Shaping a nanobody against an EfeO-type cupredoxin-like protein

The target, an EfeO-type cupredoxin-like domain-containing protein from a Thermoleophilaceae bacterium: MRAASVLLFAGASILSAGCSDAPDDRPARSVTVPPSKAVEIRAEEYRFDPGRVVVKEAGAGARLRIVMRNRGKLAHNLNVRKEDRDLASIRSFPPGQERAVSASLTPGDYELVCTVADHEDLGMVGKLEVR

The starting nanobody, numbered sequentially rather than by an antibody scheme: QVQLQESGGGLVQPGGSLRLSCIASGRFVRSYPYGWFRQVPGKERTFVSGISRTGRITYYVNSVKGRFTISRDRAKNTVYLQMNSLKPEDTAVYYCAAWGFFSGEIYWGQGTQVTVSS

Structure prediction before any mutation:
Amino acid sequence: MRAASVLLFAGASILSAGCSDAPDDRPARSVTVPPSKAVEIRAEEYRFDPGRVVVKEAGAGARLRIVMRNRGKLAHNLNVRKEDRDLASIRSFPPGQERAVSASLTPGDYELVCTVADHEDLGMVGKLEVR
Amino acid sequence: QVQLQESGGGLVQPGGSLRLSCIASGRFVRSYPYGWFRQVPGKERTFVSGISRTGRITYYVNSVKGRFTISRDRAKNTVYLQMNSLKPEDTAVYYCAAWGFFSGEIYWGQGTQVTVSS
Repeated sequence: MRAASVLLFAGASILSAGCSDAPDDRPARSVTVPPSKAVEIRAEEYRFDPGRVVVKEAGAGARLRIVMRNRGKLAHNLNVRKEDRDLASIRSFPPGQERAVSASLTPGDYELVCTVADHEDLGMVGKLEVR
Repeated sequence: QVQLQESGGGLVQPGGSLRLSCIASGRFVRSYPYGWFRQVPGKERTFVSGISRTGRITYYVNSVKGRFTISRDRAKNTVYLQMNSLKPEDTAVYYCAAWGFFSGEIYWGQGTQVTVSS
């Protein structure tokens, strides 16, 4: 049974009562790209889309270009993170705009994290896998 | 992909305390929110407590508020449940759970028995 969002909200109790603040429990979209192709991310409240990016055939590592479009109603940022250290960042920017960052990453598992306010605890975290 | 191992259960008298631990291993375990569920034989698992990925937001079922405290150590990939003022109705198998964002699946530990009786 799928219950990921329900567990946290069952603890917070609440309200099926028509509130639009319920977490988005749609399965995260996943994409796979070669290291030469820009990683394109859309941001909204409170998720990255795709929520999982696999960079394949990176060899010993890759210099990746990450492009983020803010399609939400709030400012968002993007941090490429491993073991709680930020390796590359896009500072927060307004809705309707686009920003990019390049990062040199070795093979491994990384997070994409929005650290504006409480967005990461509301689910604004993605996966970046470099293979 | 994610393995969870609980420990710290046991037999305790009413009013006593126990601290449960859950060690997570596998990919992205630091990213996930975690929780504790409990199950009495013949009944469904029920939610007890939850903690967000950063640890800043915690949740408790009403029957344990003020007695149980959930916490996490992100560096050790460990989640704790401090259980104070234990009552006989807290007797159950306690399970650690982690949310996998992409499948919507919950990863479960093996469970640890907590028995509160005189």

The site spans a greasy helical stretch near the target's N terminus, strands bearing D109, E111, V125, K127 and E129, and a helix carrying E120 and D121. Every structure and effect on binding here comes from computation, not experiment.

Binder Y59, in CDR2, rests against target G11. How is predicted binding affected by Y59V?

Result: Positively, and this becomes the working design. V59 only grazes target V6, the nanobody shifts, and its F37 leaves target L7. The contacts do not explain the gain.

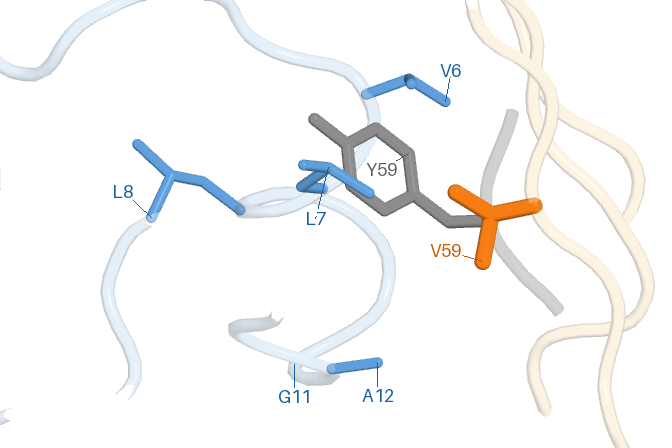
Y59V near target V6, L7 and G11, with the old side chain gray, the new one orange and target residues blue. Here and below, any dashes link polar atoms that lie close in one sampled model; only those that persist from model to model count as bonds in the text.

Binder F102, in CDR3, lies against target V125 and G126. If you tried F102Y, what would you anticipate?

Result: Essentially no predicted change, so F102 stays. Tyrosine keeps that packing, adds target A28 and G51, and hydrogen bonds to the target backbone at A28, F48, G123 and V125. The cost of taking its hydroxyl out of water may offset these additions.

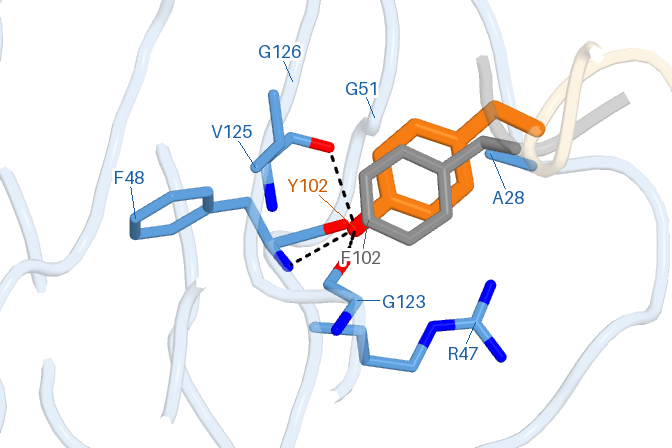
F102Y among target A28, F48, G123, V125 and G126.

Binder I51, in CDR2, just brushes target V6. Does the I51L variant hold on as well?

Result: No, it is predicted to hold less well and is dropped. L51 makes no lasting target contact, the pose moves, and binder F102 trades target V125 and G126 for R52. The effect is probably indirect, through how the loop is supported.

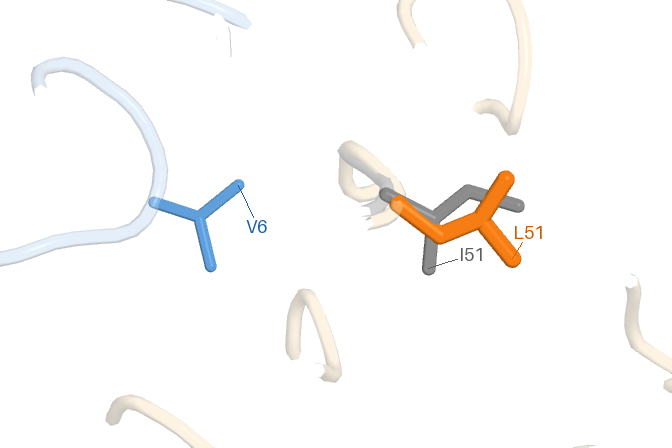
I51L beside target V6.

Binder S31, in CDR1, hydrogen bonds to target E111, while F102 sits on target V125 and G126. Is S31T with F102I an upgrade or a downgrade?

Result: A predicted upgrade, and both enter the working design. T31 keeps the bond to E111 and adds one involving backbone. I102 pairs backbones with target A28 and packs on G126 and K127, while binder Y32 now packs against and hydrogen bonds to that lysine. Branched side chains may seat both loops better, but neither mutation can be credited alone.

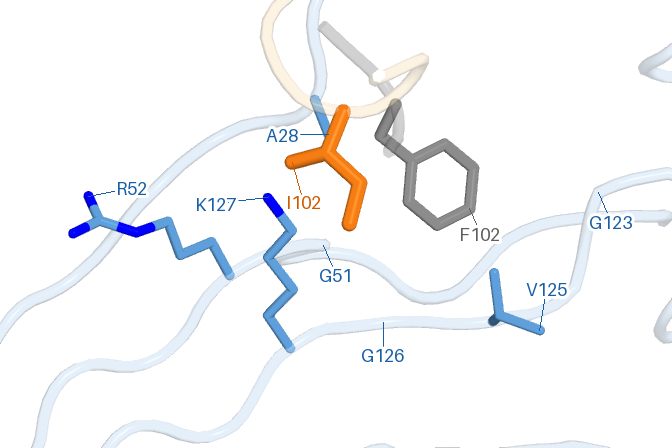
F102I with target A28, G126 and K127.

Binder I102 meets target A28, G126 and K127, and I106, also in CDR3, skims target F9. How do I102D and I106F together affect binding?

Result: They don't, really, in the prediction, and neither is kept. In a shifted pose, D102 forms a salt bridge with K127, F106 packs on F9, and binder F101 takes over the backbone bond to A28. Gains and losses may cancel.

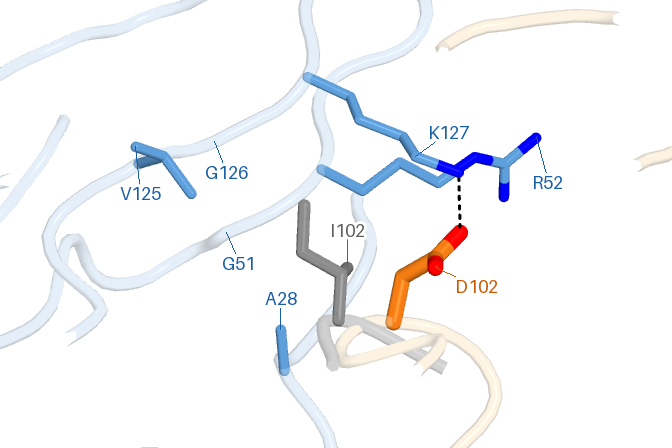
I102D with target A28, G126 and K127.

Binder R30, in CDR1, forms a salt bridge with target D84. What would you expect from R30S?

Result: A steep predicted decline, so R30 stays. S30 hydrogen bonds to target E111, binder T31 loses its side-chain bond there, and binder R56 loses its salt bridge to target D121. A short neutral residue seems a poor substitute for arginine on this acidic surface.

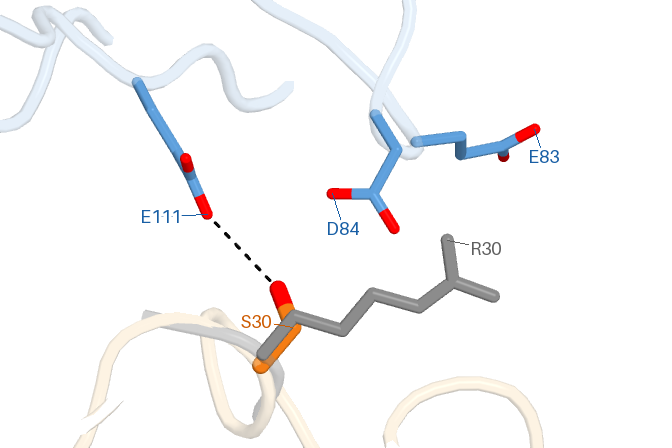
R30S near target E83, D84 and E111.

Binder P33, in CDR1, lightly touches target S5 and F9. Does the P33F variant hold on as well?

Result: No, its modelled hold is far weaker, and it is discarded. F33 only grazes target D121 as the pose changes. Binder T31 loses a hydrogen bond to target E111, and binder Y32 and I102 stop packing on target K127. Proline's compactness or rigidity probably positions its neighbors.

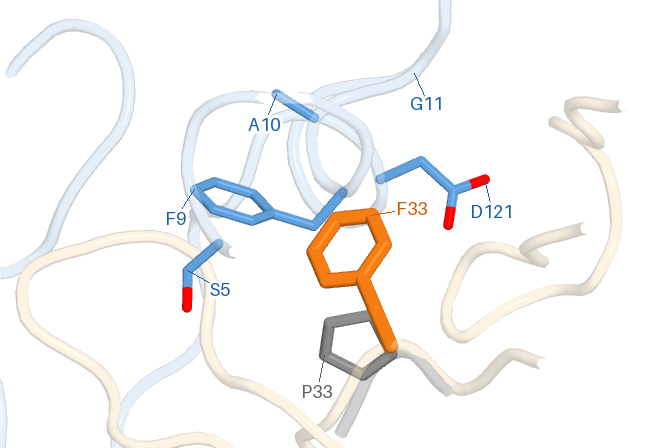
P33F near target S5, F9 and D121.

Binder F28, in CDR1, lies across target D109, K127 and E129. Is F28G an upgrade or a downgrade?

Result: A large predicted downgrade, so F28 remains. Glycine makes no stable contact, the nanobody moves, and its T31 and Y32 lose hydrogen bonds to target E111 and K127. The ring likely anchors the loop by covering the carbon portions of those charged side chains.

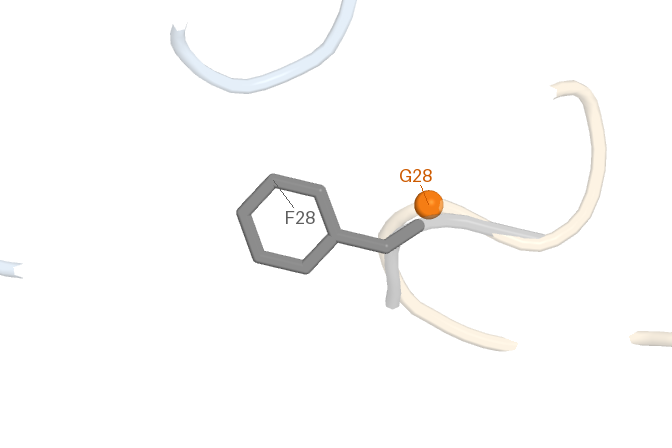
F28G, with the old binder overlaid on the new pose and no target residue near enough to draw.

Binder V59 now packs against target V6. How does V59P affect predicted binding?

Result: Negatively, and valine stays. P59 meets target L8 in an altered pose, binder F101 swaps target V125 for L122, and binder Y32 stops packing on target K127. Proline, lacking a backbone NH, may distort this stretch.

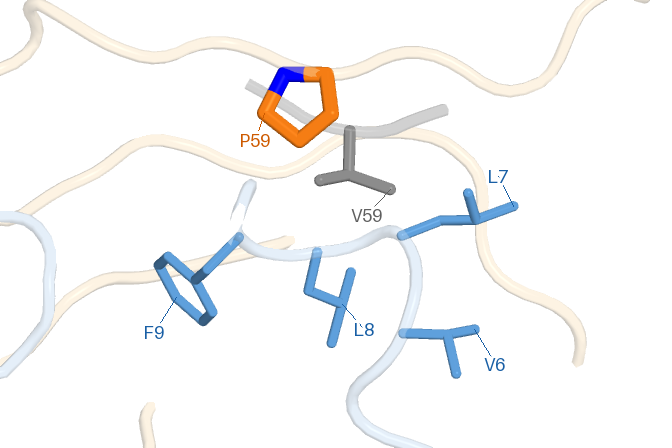
V59P alongside target V6 through F9.

Binder T31 hydrogen bonds to target E111 through both backbone and side chain. What would you anticipate from T31P?

Result: A sharp computed decline, and the design is set aside. P31 touches E111 but cannot donate a hydrogen bond, which likely explains the loss. The pose shifts too, pulling binder F28 off target E129 and binder Y32 off target K127.

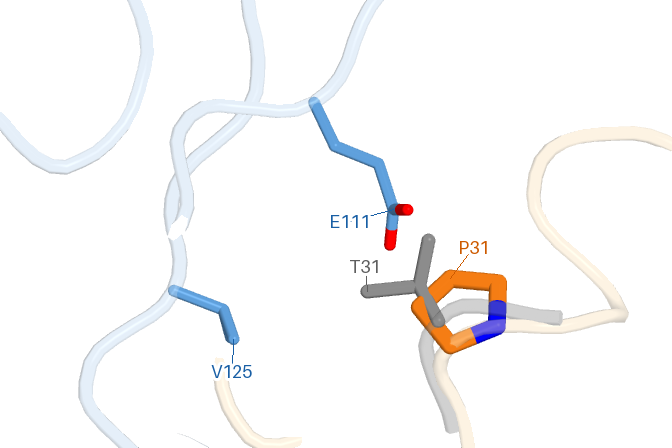
T31P with target E111 and V125.

Binder F28 still covers target D109, K127 and E129. Does the F28M variant hold on as well?

Result: No, it is predicted to hold far less well and is not kept. M28 reaches target D109, E111 and K127 but misses E129, and binder Y32 loses its packing on K127. Taken with glycine, this suggests the broad, flat ring matters beyond mere greasiness.

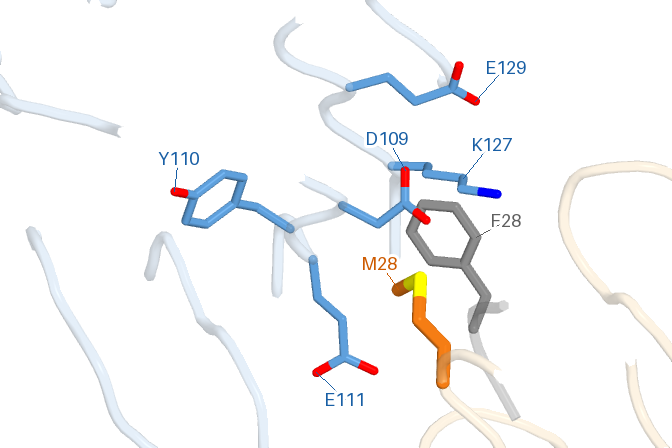
F28M with target D109, E111, K127 and E129.

Binder I51 again barely reaches target V6. With T31 and I102 now in place, is I51L an upgrade or a downgrade?

Result: A predicted downgrade, so I51 stays. Leucine has no persistent target contact, and binder I57 comes off target D121. Two backgrounds now suggest that isoleucine's shape helps support CDR2.

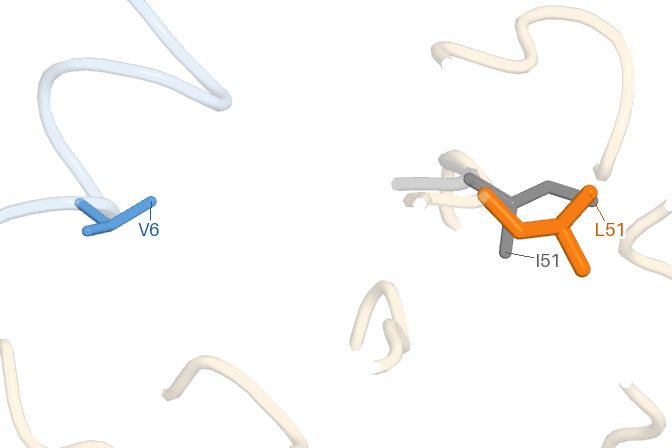
I51L and nearby target V6.

Binder R27, in CDR1, forms salt bridges with target D109 and E129, close to the like-charged target R131. How does R27H affect predicted binding?

Result: Very negatively, and arginine is retained. H27 manages only a hydrogen bond to D109, and the pose moves. Shorter and mostly neutral, histidine probably cannot bridge both acids, which seems to outweigh any relief from repulsion by R131.

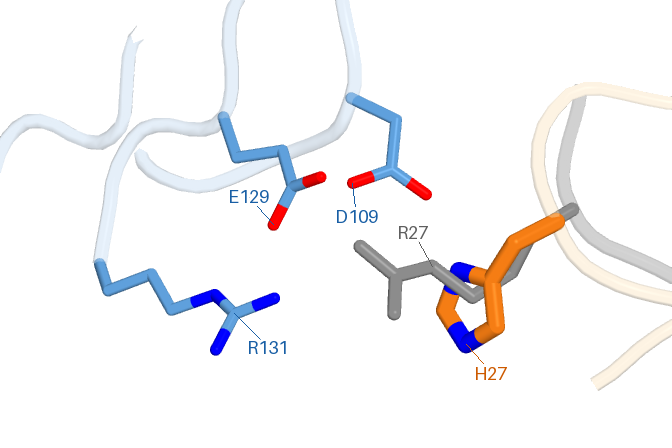
R27H facing target D109, E129 and R131.

Binder S103, in CDR3, has no lasting contact with the target. What would you expect from S103D?

Result: A predicted improvement, which becomes the working design. D103 forms a salt bridge with target K127. Binder P33 gains packing on target V6, and binder W99 and F101 on target A4, though binder Y32 and I57 lose packing on K127 and D121 respectively. Unlike I102D, this adds the charge while keeping I102, which may be why it helps.

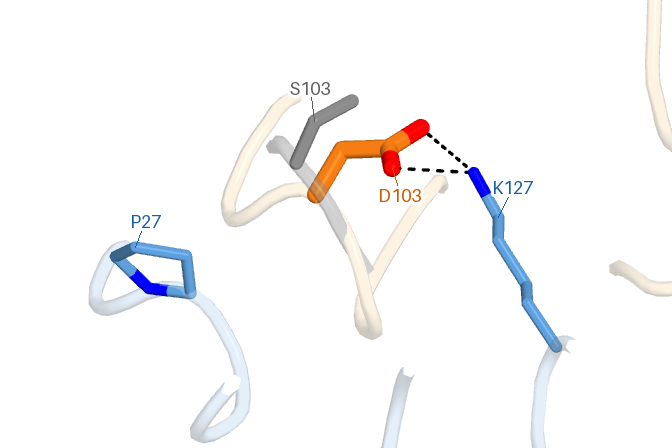
S103D near target P27 and K127.

Binder T31 hydrogen bonds to target E111 and touches V125, while binder V59 rests on target L7. With T31Y and V59A, does the nanobody hold on as well?

Result: No, predicted binding is far worse, and neither is kept. The model finds no reliable pose, so there are no contacts to interpret. Tyrosine may crowd E111, or alanine may be too small, but their effects cannot be separated.

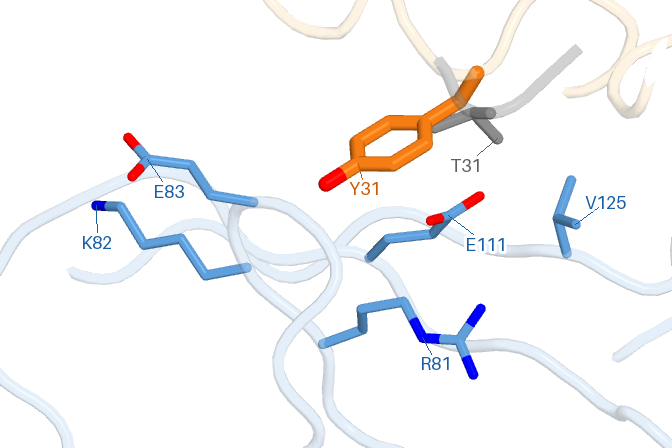
T31Y near target R81, E111 and V125.

The best design carries S31T, Y59V, F102I and S103D, and is predicted to bind far better than the start, with a confidently modelled interface.

Its sequence: QVQLQESGGGLVQPGGSLRLSCIASGRFVRTYPYGWFRQVPGKERTFVSGISRTGRITVYVNSVKGRFTISRDRAKNTVYLQMNSLKPEDTAVYYCAAWGFIDGEIYWGQGTQVTVSS

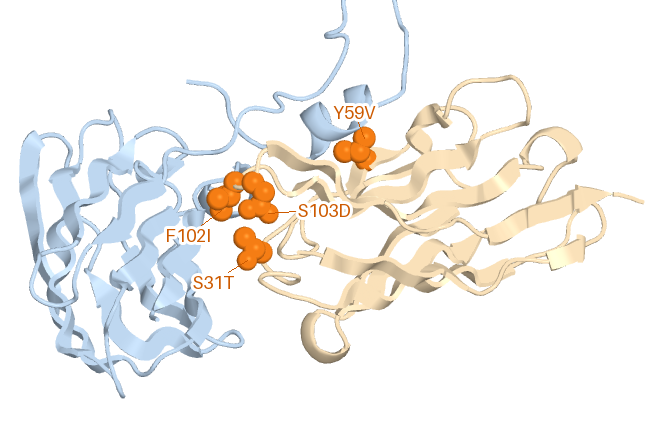
The final complex, target pale blue and binder pale orange, with side chains changed from the start as orange spheres.

What does this target want? The predictions favor a firmly placed CDR1: arginine at binder 27 for target D109 and E129, phenylalanine at 28 across those acids and K127, arginine at 30 for D84, a small hydrogen-bond donor at 31 for E111, and proline at 33. In CDR2 they favor isoleucine at 51 and valine at 59. Binder S52, R53, T54 and R56 engage the target's E120 and D121 patch, though they were never varied. In CDR3, the favored combination is a hydrophobic residue at 102 over target V125 and G126, with aspartate at 103 for K127.

The predictions argue against giving up the CDR1 arginines or the ring at 28, putting proline at 31 or 59, adding bulk at 33, or using leucine at 51. Extra contacts alone do not guarantee a predicted gain, and residues that hardly touch the target can still matter.